# Tuning a nanobody against a DUF4926 domain

The target is a DUF4926 domain-containing protein from the Terrabacteria group: MNELDVVELAVDVPEEGVKAGEVGTIVLVHGNPVEAYEVEFVNPDGSTLAMFALRPEQIRPVAKPAN

The starting binder is a 120-residue nanobody: QVQLQESGGGLVQPGGSLRLSCAASGLTFGIYILSWYRQAPGKERELVATTLLSRPVSQYADSVKGRFTISRDNAKNTVSLQMNSLKPEDTAVYYCNLESYRGKVLSEYWGQGTQVTVSS

The two are predicted to dock like this:
Amino acid sequence: MNELDVVELAVDVPEEGVKAGEVGTIVLVHGNPVEAYEVEFVNPDGSTLAMFALRPEQIRPVAKPAN
Amino acid sequence: QVQLQESGGGLVQPGGSLRLSCAASGLTFGIYILSWYRQAPGKERELVATTLLSRPVSQYADSVKGRFTISRDNAKNTVSLQMNSLKPEDTAVYYCNLESYRGKVLSEYWGQGTQVTVSS
């Protein structure tokens, strides 16, 4: 997973006000090899709802076909 | 209905500059990712630059890094591609592409393209 990939939250994060199934965008990759992804979740109007770091196992890719 | 309109293409000498614009209309809510692609005659369409609409997170093809800059105008739902130090190899039709995510549902939109010609 890379910056600008769209992902789904796999777990609830109530301290950030988001639940499993919420869709966000990777805005930064932490570490090499990857330790965490900074993910932005947006409100319906496009403003930032929350932006915070998630471990790779806490997210999964949204609906892009892979070969 | 989402619609994309490219503008700003033209003929320019090597070393010159052009600024392309992509005006998006019909946007509602969700995650929007806007990309510029280009296609030269007889070649496959290639990704040039990508940006998130909500914030300035961007990626570039290696062949254009340092020469092209993608930017957003939040007030007008317009994304621009500033192309500097143009080379004959940059000659192509440039397309605006928008990916729209409403939850997990992806919709994709393409503009009609704008011609860029870099020639003596």

Numbering is sequential along each chain, with no antibody scheme. Structures and outcomes alike are computed, and none comes from an experiment.

The site spans several strands and loops of the target. In the binder's CDR1, F29 rests on target P44, and I31 on target V23 and G24. CDR2 covers target L4, T25 and V27, while its S54 and R55 converge on target E40. In CDR3, Y101 lies on target V6 and V62, and E99 and K104 form salt bridges with target K64 and E8, respectively.

Each round mutates the binder and compares the result with the incumbent, the best design so far.

## Round 1: F29R/T50W/G103I/K104W

The F29R/T50W/G103I/K104W variant is predicted to bind far less tightly than the incumbent, here the starting design. It cannot be placed reliably on the target. It gives up the ring on target P44 and the charge paired with target E8, and adds bulk beside target L4 and V23. Any of these could be responsible.

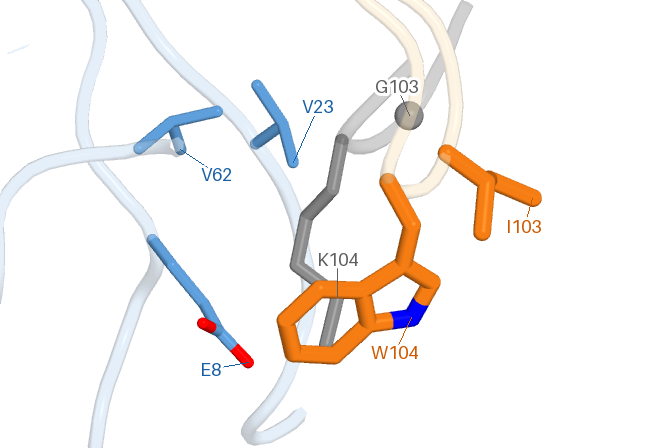
K104W and G103I laid onto the earlier pose, with old side chains in gray, new ones in orange and target E8, V23 and V62 in blue. Each close-up shows one of several predicted models, with close polar atoms joined by dashes; a bond that most other predictions lack is treated as absent in the text.

## Round 2: Y101M

After Y101M, the modelled hold on the target is much looser, with no dependable docking. Y101 lies across target V6 and V62. Methionine is also hydrophobic, so I infer that this patch needs something more specific, probably the broad, rigid ring.

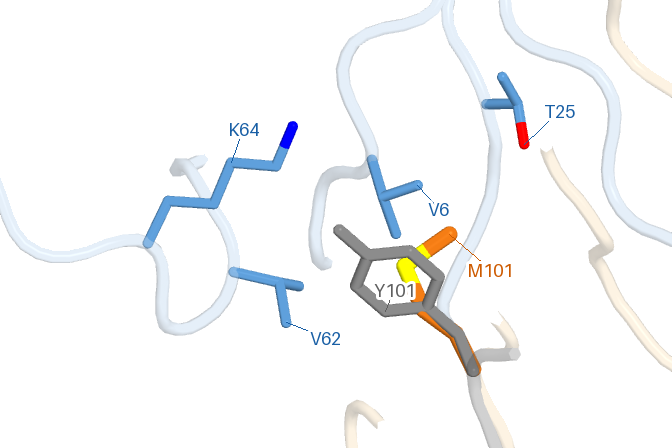
Y101M laid onto the earlier pose, with target V6, T25, V62 and K64.

## Round 3: E99L

Relative to the incumbent, E99L makes a better predicted binder and is carried forward. The salt bridge to target K64 goes, but L99 settles against target P65, and binder L106 and E108 join it there. An exposed ion pair often earns little because water solvates both partners well, so covering the proline is plausibly the better bargain.

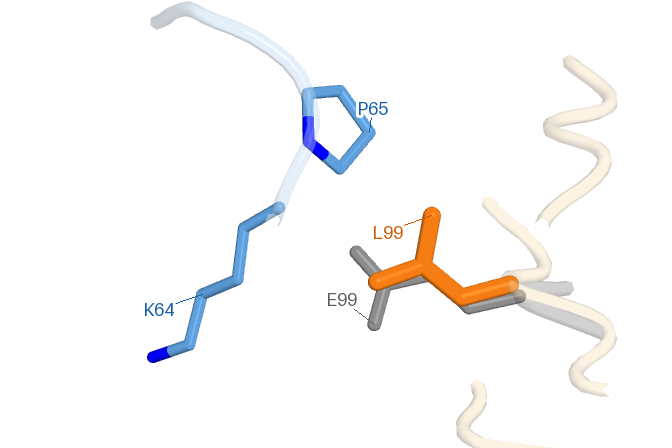
E99L with target K64 and P65.

## Round 4: V57L/G103F/K104Y

Grafting V57L/G103F/K104Y onto the incumbent greatly loosens its computed grip, and no trustworthy complex emerges. V57 fits against target L4 and V27, G103 grazes target V23, and K104 pairs with target E8. As in round 1, position 103 grows and 104 loses its charge, but the effects cannot be separated.

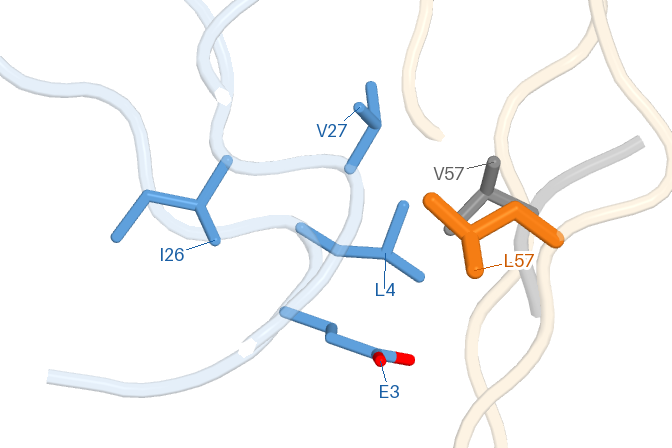
V57L with target E3, L4, I26 and V27.

## Round 5: S58T/R102Y/L106Y

The S58T/R102Y/L106Y mutant is expected to bind more avidly and becomes the incumbent. Y106 keeps the leucine's contacts with target K64 and P65 and also reaches A63. T58 only brushes target E3 and L4, and neither residue at 102 makes a lasting contact here. The wider coverage at 106 is a tempting explanation, though nothing isolates it.

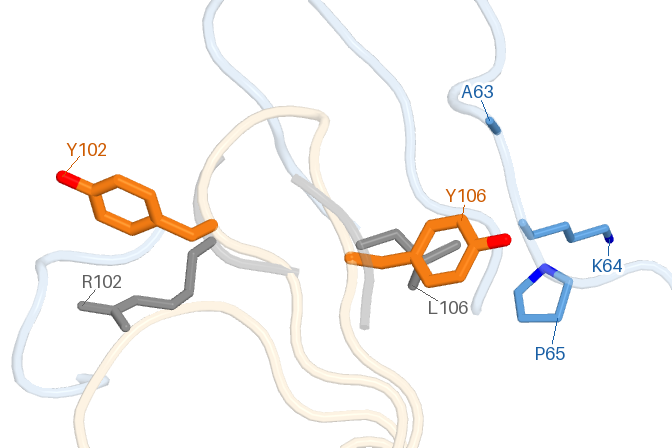
L106Y and R102Y with target A63, K64 and P65.

## Round 6: S54N/Q59L/L99R/K104N

The S54N/Q59L/L99R/K104N variant is predicted to bind far less tightly, and its position on the target is uncertain. It alters the hydrogen-bond partner of target E40 and the side chains on target L4 and P65, and removes the salt bridge to target E8. R99 would also bring positive charge near target K64, one of several possible liabilities.

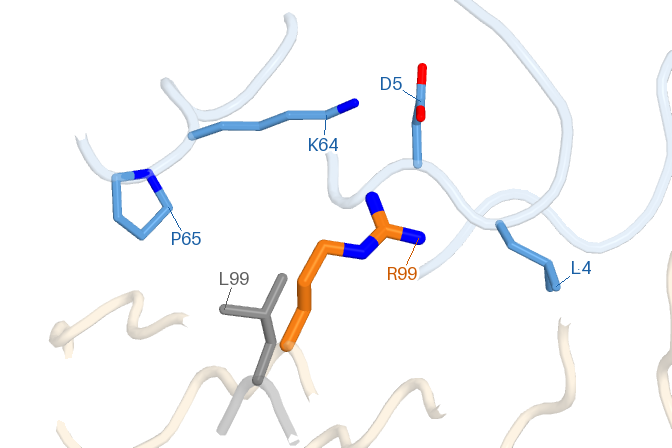
L99R with target L4, D5, K64 and P65.

## Round 7: F29W/G30S/R55S/Y106R

After F29W/G30S/R55S/Y106R, the binder holds on much more loosely in the model. R55 lies against target E40 and M51, forms a salt bridge with E40 and hydrogen-bonds to target T48. Serine manages only a hydrogen bond to E40.

R106 keeps only target P65, while binder L99 leaves that proline, Y37 leaves target N67, and Y101 loses a hydrogen bond to the target A63 backbone. W29 adds target D45, Q59 bonds to the target E3 backbone and S30 remains marginal, which apparently does not compensate.

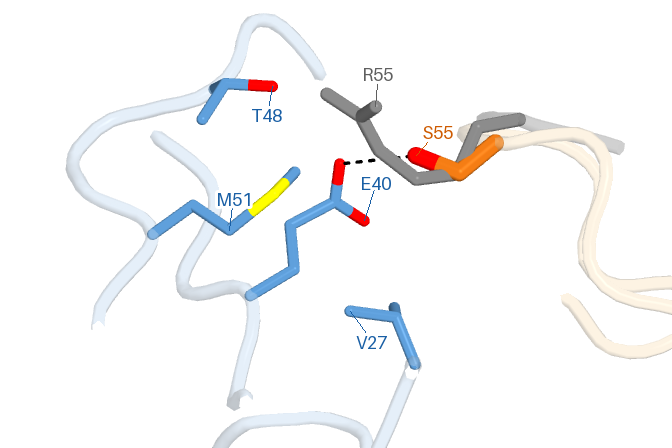
R55S with target V27, E40, T48 and M51.

## Round 8: T28L/I33L/V57L/E108S

Relative to the incumbent, T28L/I33L/V57L/E108S makes a far poorer predicted binder. L28 stays off the target, L33 engages target L4, L57 keeps target L4 and V27 but drops E3, and S108 loses the glutamate's hydrogen bond to target N67.

Despite small gains elsewhere, binder I31 lets go of target G24, Y37 of target N67, and Y101 of the target A63 backbone. These scattered losses suggest that the binder sits slightly differently, with no single culprit evident.

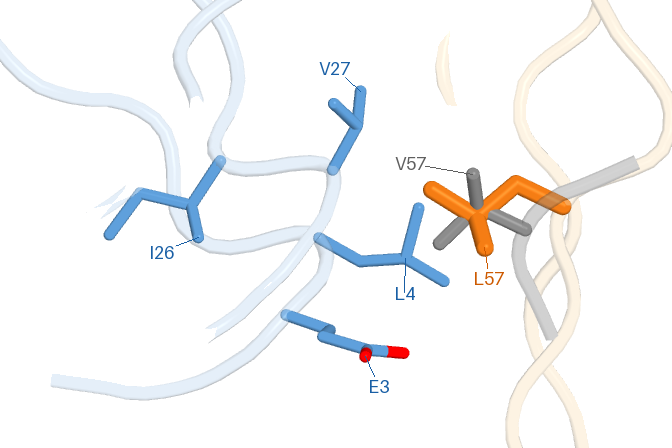
V57L with target E3, L4, I26 and V27.

## Round 9: F29Y/R55S/Y106L

Grafting on F29Y/R55S/Y106L sharply weakens the predicted grip, leaving no credible arrangement to inspect. Y29 keeps a ring at the position facing target P44, and L106 was tolerated earlier. My suspicion falls on R55S, which stripped away the salt bridge to target E40 in round 7, though it again has company.

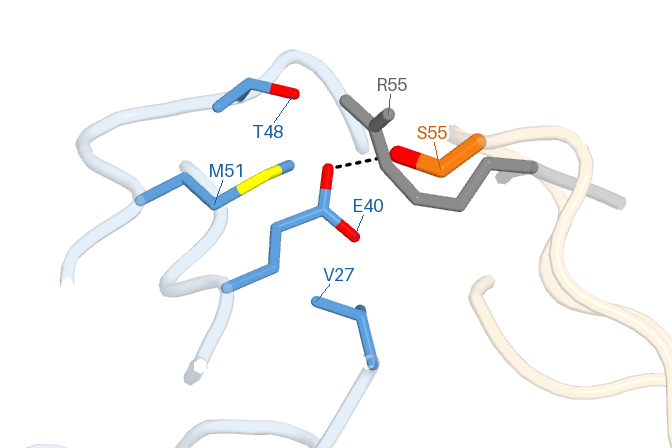
R55S with target V27, E40, T48 and M51.

## Round 10: T28I/L53M/R55K

The T28I/L53M/R55K mutant should, by prediction, bind about as well as the incumbent, which stays. K55 reproduces the arginine's contacts with target E40, T48 and M51, suggesting that a long side chain with a positive tip suffices. I28 just grazes target P44, and position 53 remains out of contact.

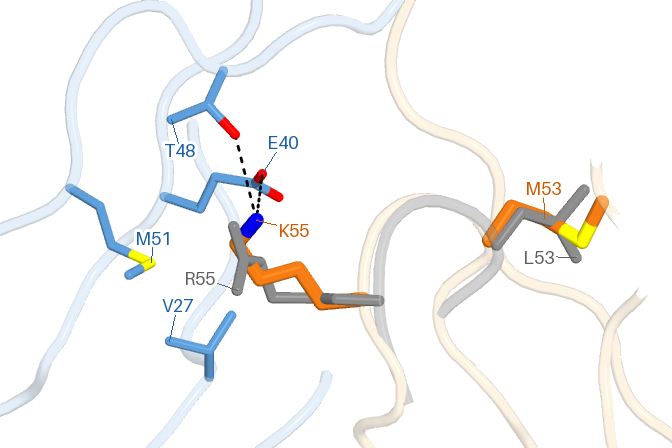
R55K and L53M with target V27, E40, T48 and M51.

## Round 11: L52V/R55Y/L99I/Y101G

The L52V/R55Y/L99I/Y101G variant is expected to bind far less tightly, and the model finds no convincing way to seat it. The side chains on target T25 and P65 are reshaped, the charge facing target E40 goes, and the ring on target V6 and V62 disappears. Given round 2, that last change could be enough.

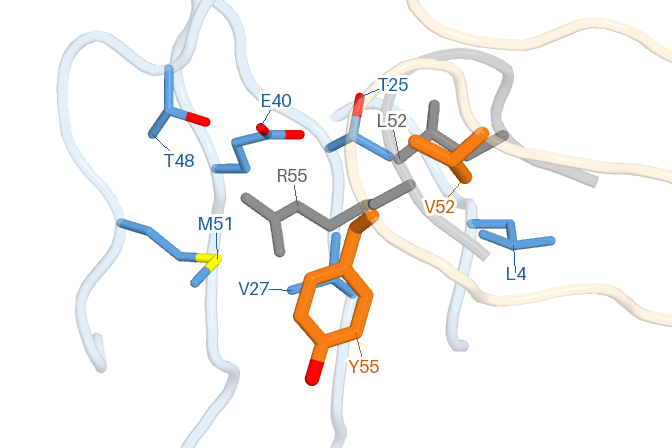
R55Y and L52V with target L4, T25, V27, E40, T48 and M51.

## Round 12: L53M

After L53M alone, the binder is predicted to hold on more loosely than the incumbent. Neither leucine nor methionine touches the target consistently, so the contacts do not explain this. An indirect effect on CDR2 is possible.

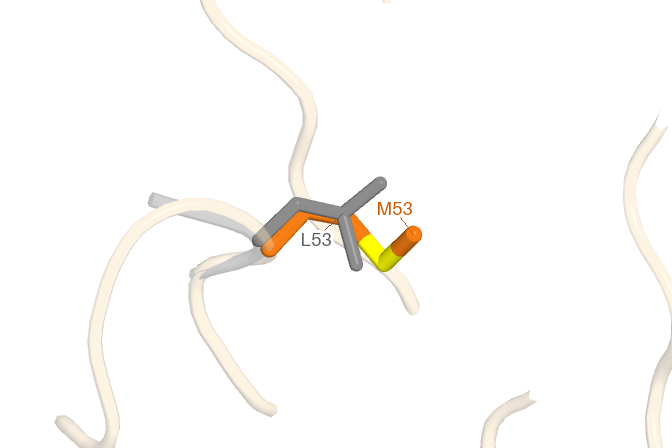
L53M, with no target residue close enough to draw.

## Round 13: Y32K/L53M/R55K/S107D

Relative to the incumbent, Y32K/L53M/R55K/S107D makes a better predicted binder, and all four mutations are kept. K55 again preserves the arginine's contacts, K32 comes just within reach of target D45, and M53 and D107 make no stable contact. Binder G30 gains a backbone hydrogen bond with target P44, while Y106 releases target A63.

Since L53M and R55K were both present in the neutral round 10, Y32K or S107D may make the difference, perhaps through lysine's attraction to target D45. Neither is tested alone.

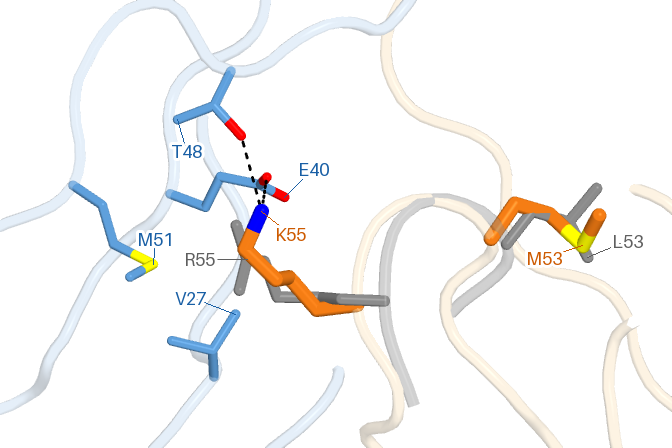
R55K and L53M with target V27, E40, T48 and M51.

## Round 14: L52E/G103S/Y106F

Grafting on L52E/G103S/Y106F greatly loosens the modelled grip, and the complex is no longer well defined. Y106F removes only a hydroxyl near target K64 and P65, and G103S reduces backbone freedom near target V23. L52E puts a carboxylate where leucine covers target T25, on an already acidic face, making it my main but unproven suspect.

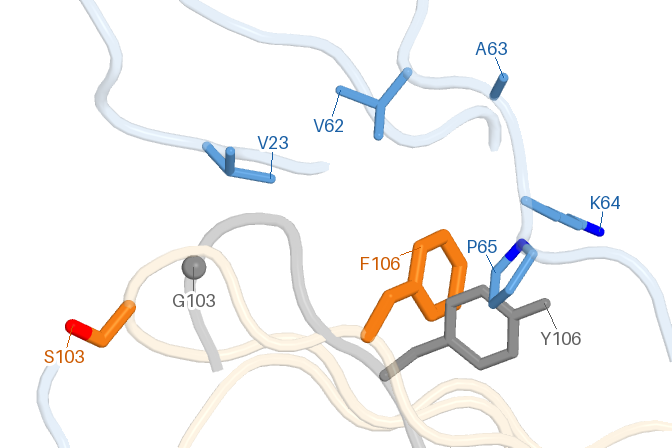
Y106F and G103S with target V23, V62, A63, K64 and P65.

## Round 15: T50Y

The T50Y mutant is predicted to bind much less avidly, with no reliable binding mode. T50 sits against target L4, and there is probably no room for a ring. That would also fit the loss with T50W among the round 1 mutations.

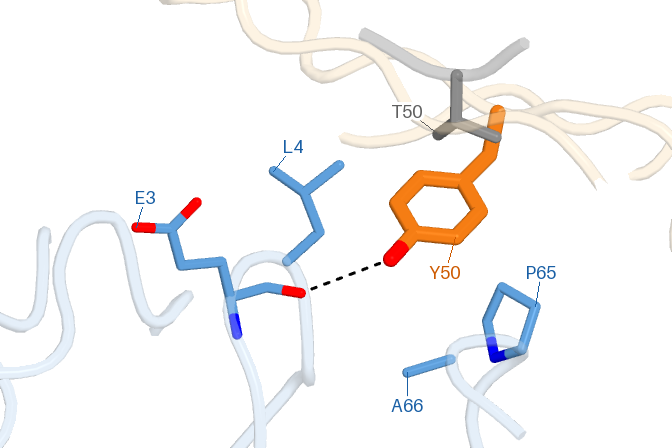
T50Y with target E3, L4, P65 and A66.

## Round 16: K55Y/G103Y/Y106L/E108L

The K55Y/G103Y/Y106L/E108L variant is computed to bind far less tightly than the incumbent. Y55 lies on target V27 and M51 but abandons E40 and T48. Y103 finds no lasting partner, L106 loses target K64, and L108 stays on target P65.

Binder Y101 gains target V23 but loses its bond to the target A63 backbone, and the unmutated K104 parts from target E8. Both salt bridges are therefore gone, which probably outweighs the new nonpolar contacts.

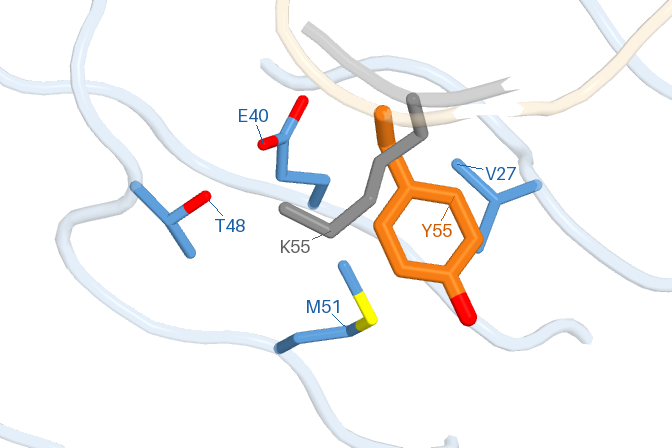
K55Y with target V27, E40, T48 and M51.

## What the target wants

The best design comes from round 13 and carries Y32K/L53M/R55K/S58T/E99L/R102Y/L106Y/S107D. Its interface is modelled confidently, and it is predicted to bind far better than the start.

Its sequence is: QVQLQESGGGLVQPGGSLRLSCAASGLTFGIKILSWYRQAPGKERELVATTLMSKPVTQYADSVKGRFTISRDNAKNTVSLQMNSLKPEDTAVYYCNLLSYYGKVYDEYWGQGTQVTVSS

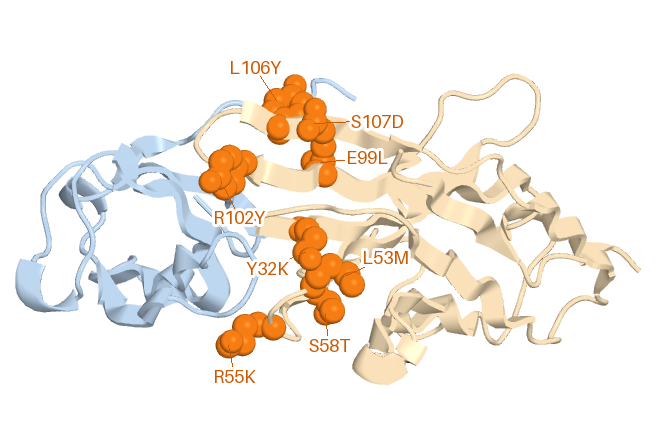
The final complex, with the target in pale blue, the binder in pale orange and side chains that differ from the start as orange spheres.

The predictions favor nonpolar packing flanked by two positive charges. The clearest evidence comes from single mutations in the binder: tyrosine is preferred to methionine at 101, over target V6 and V62; threonine to tyrosine at 50, against target L4; and leucine to glutamate at 99, on target P65.

Combined mutations suggest keeping lysine or arginine at 55 for target E40, and lysine at 104 for target E8. The favored design also retains S54 bonded to target E40, places I31, L52 and V57 over the target's strands, and sets Y102 on target P44 and Y106 on target K64 and P65.

The changes to avoid, on these predictions, are bulk at 50, loss of the ring at 101 and loss of either positive charge. Replacing G103, L52 or V57 also looks risky, though those mutations only ever appear alongside others.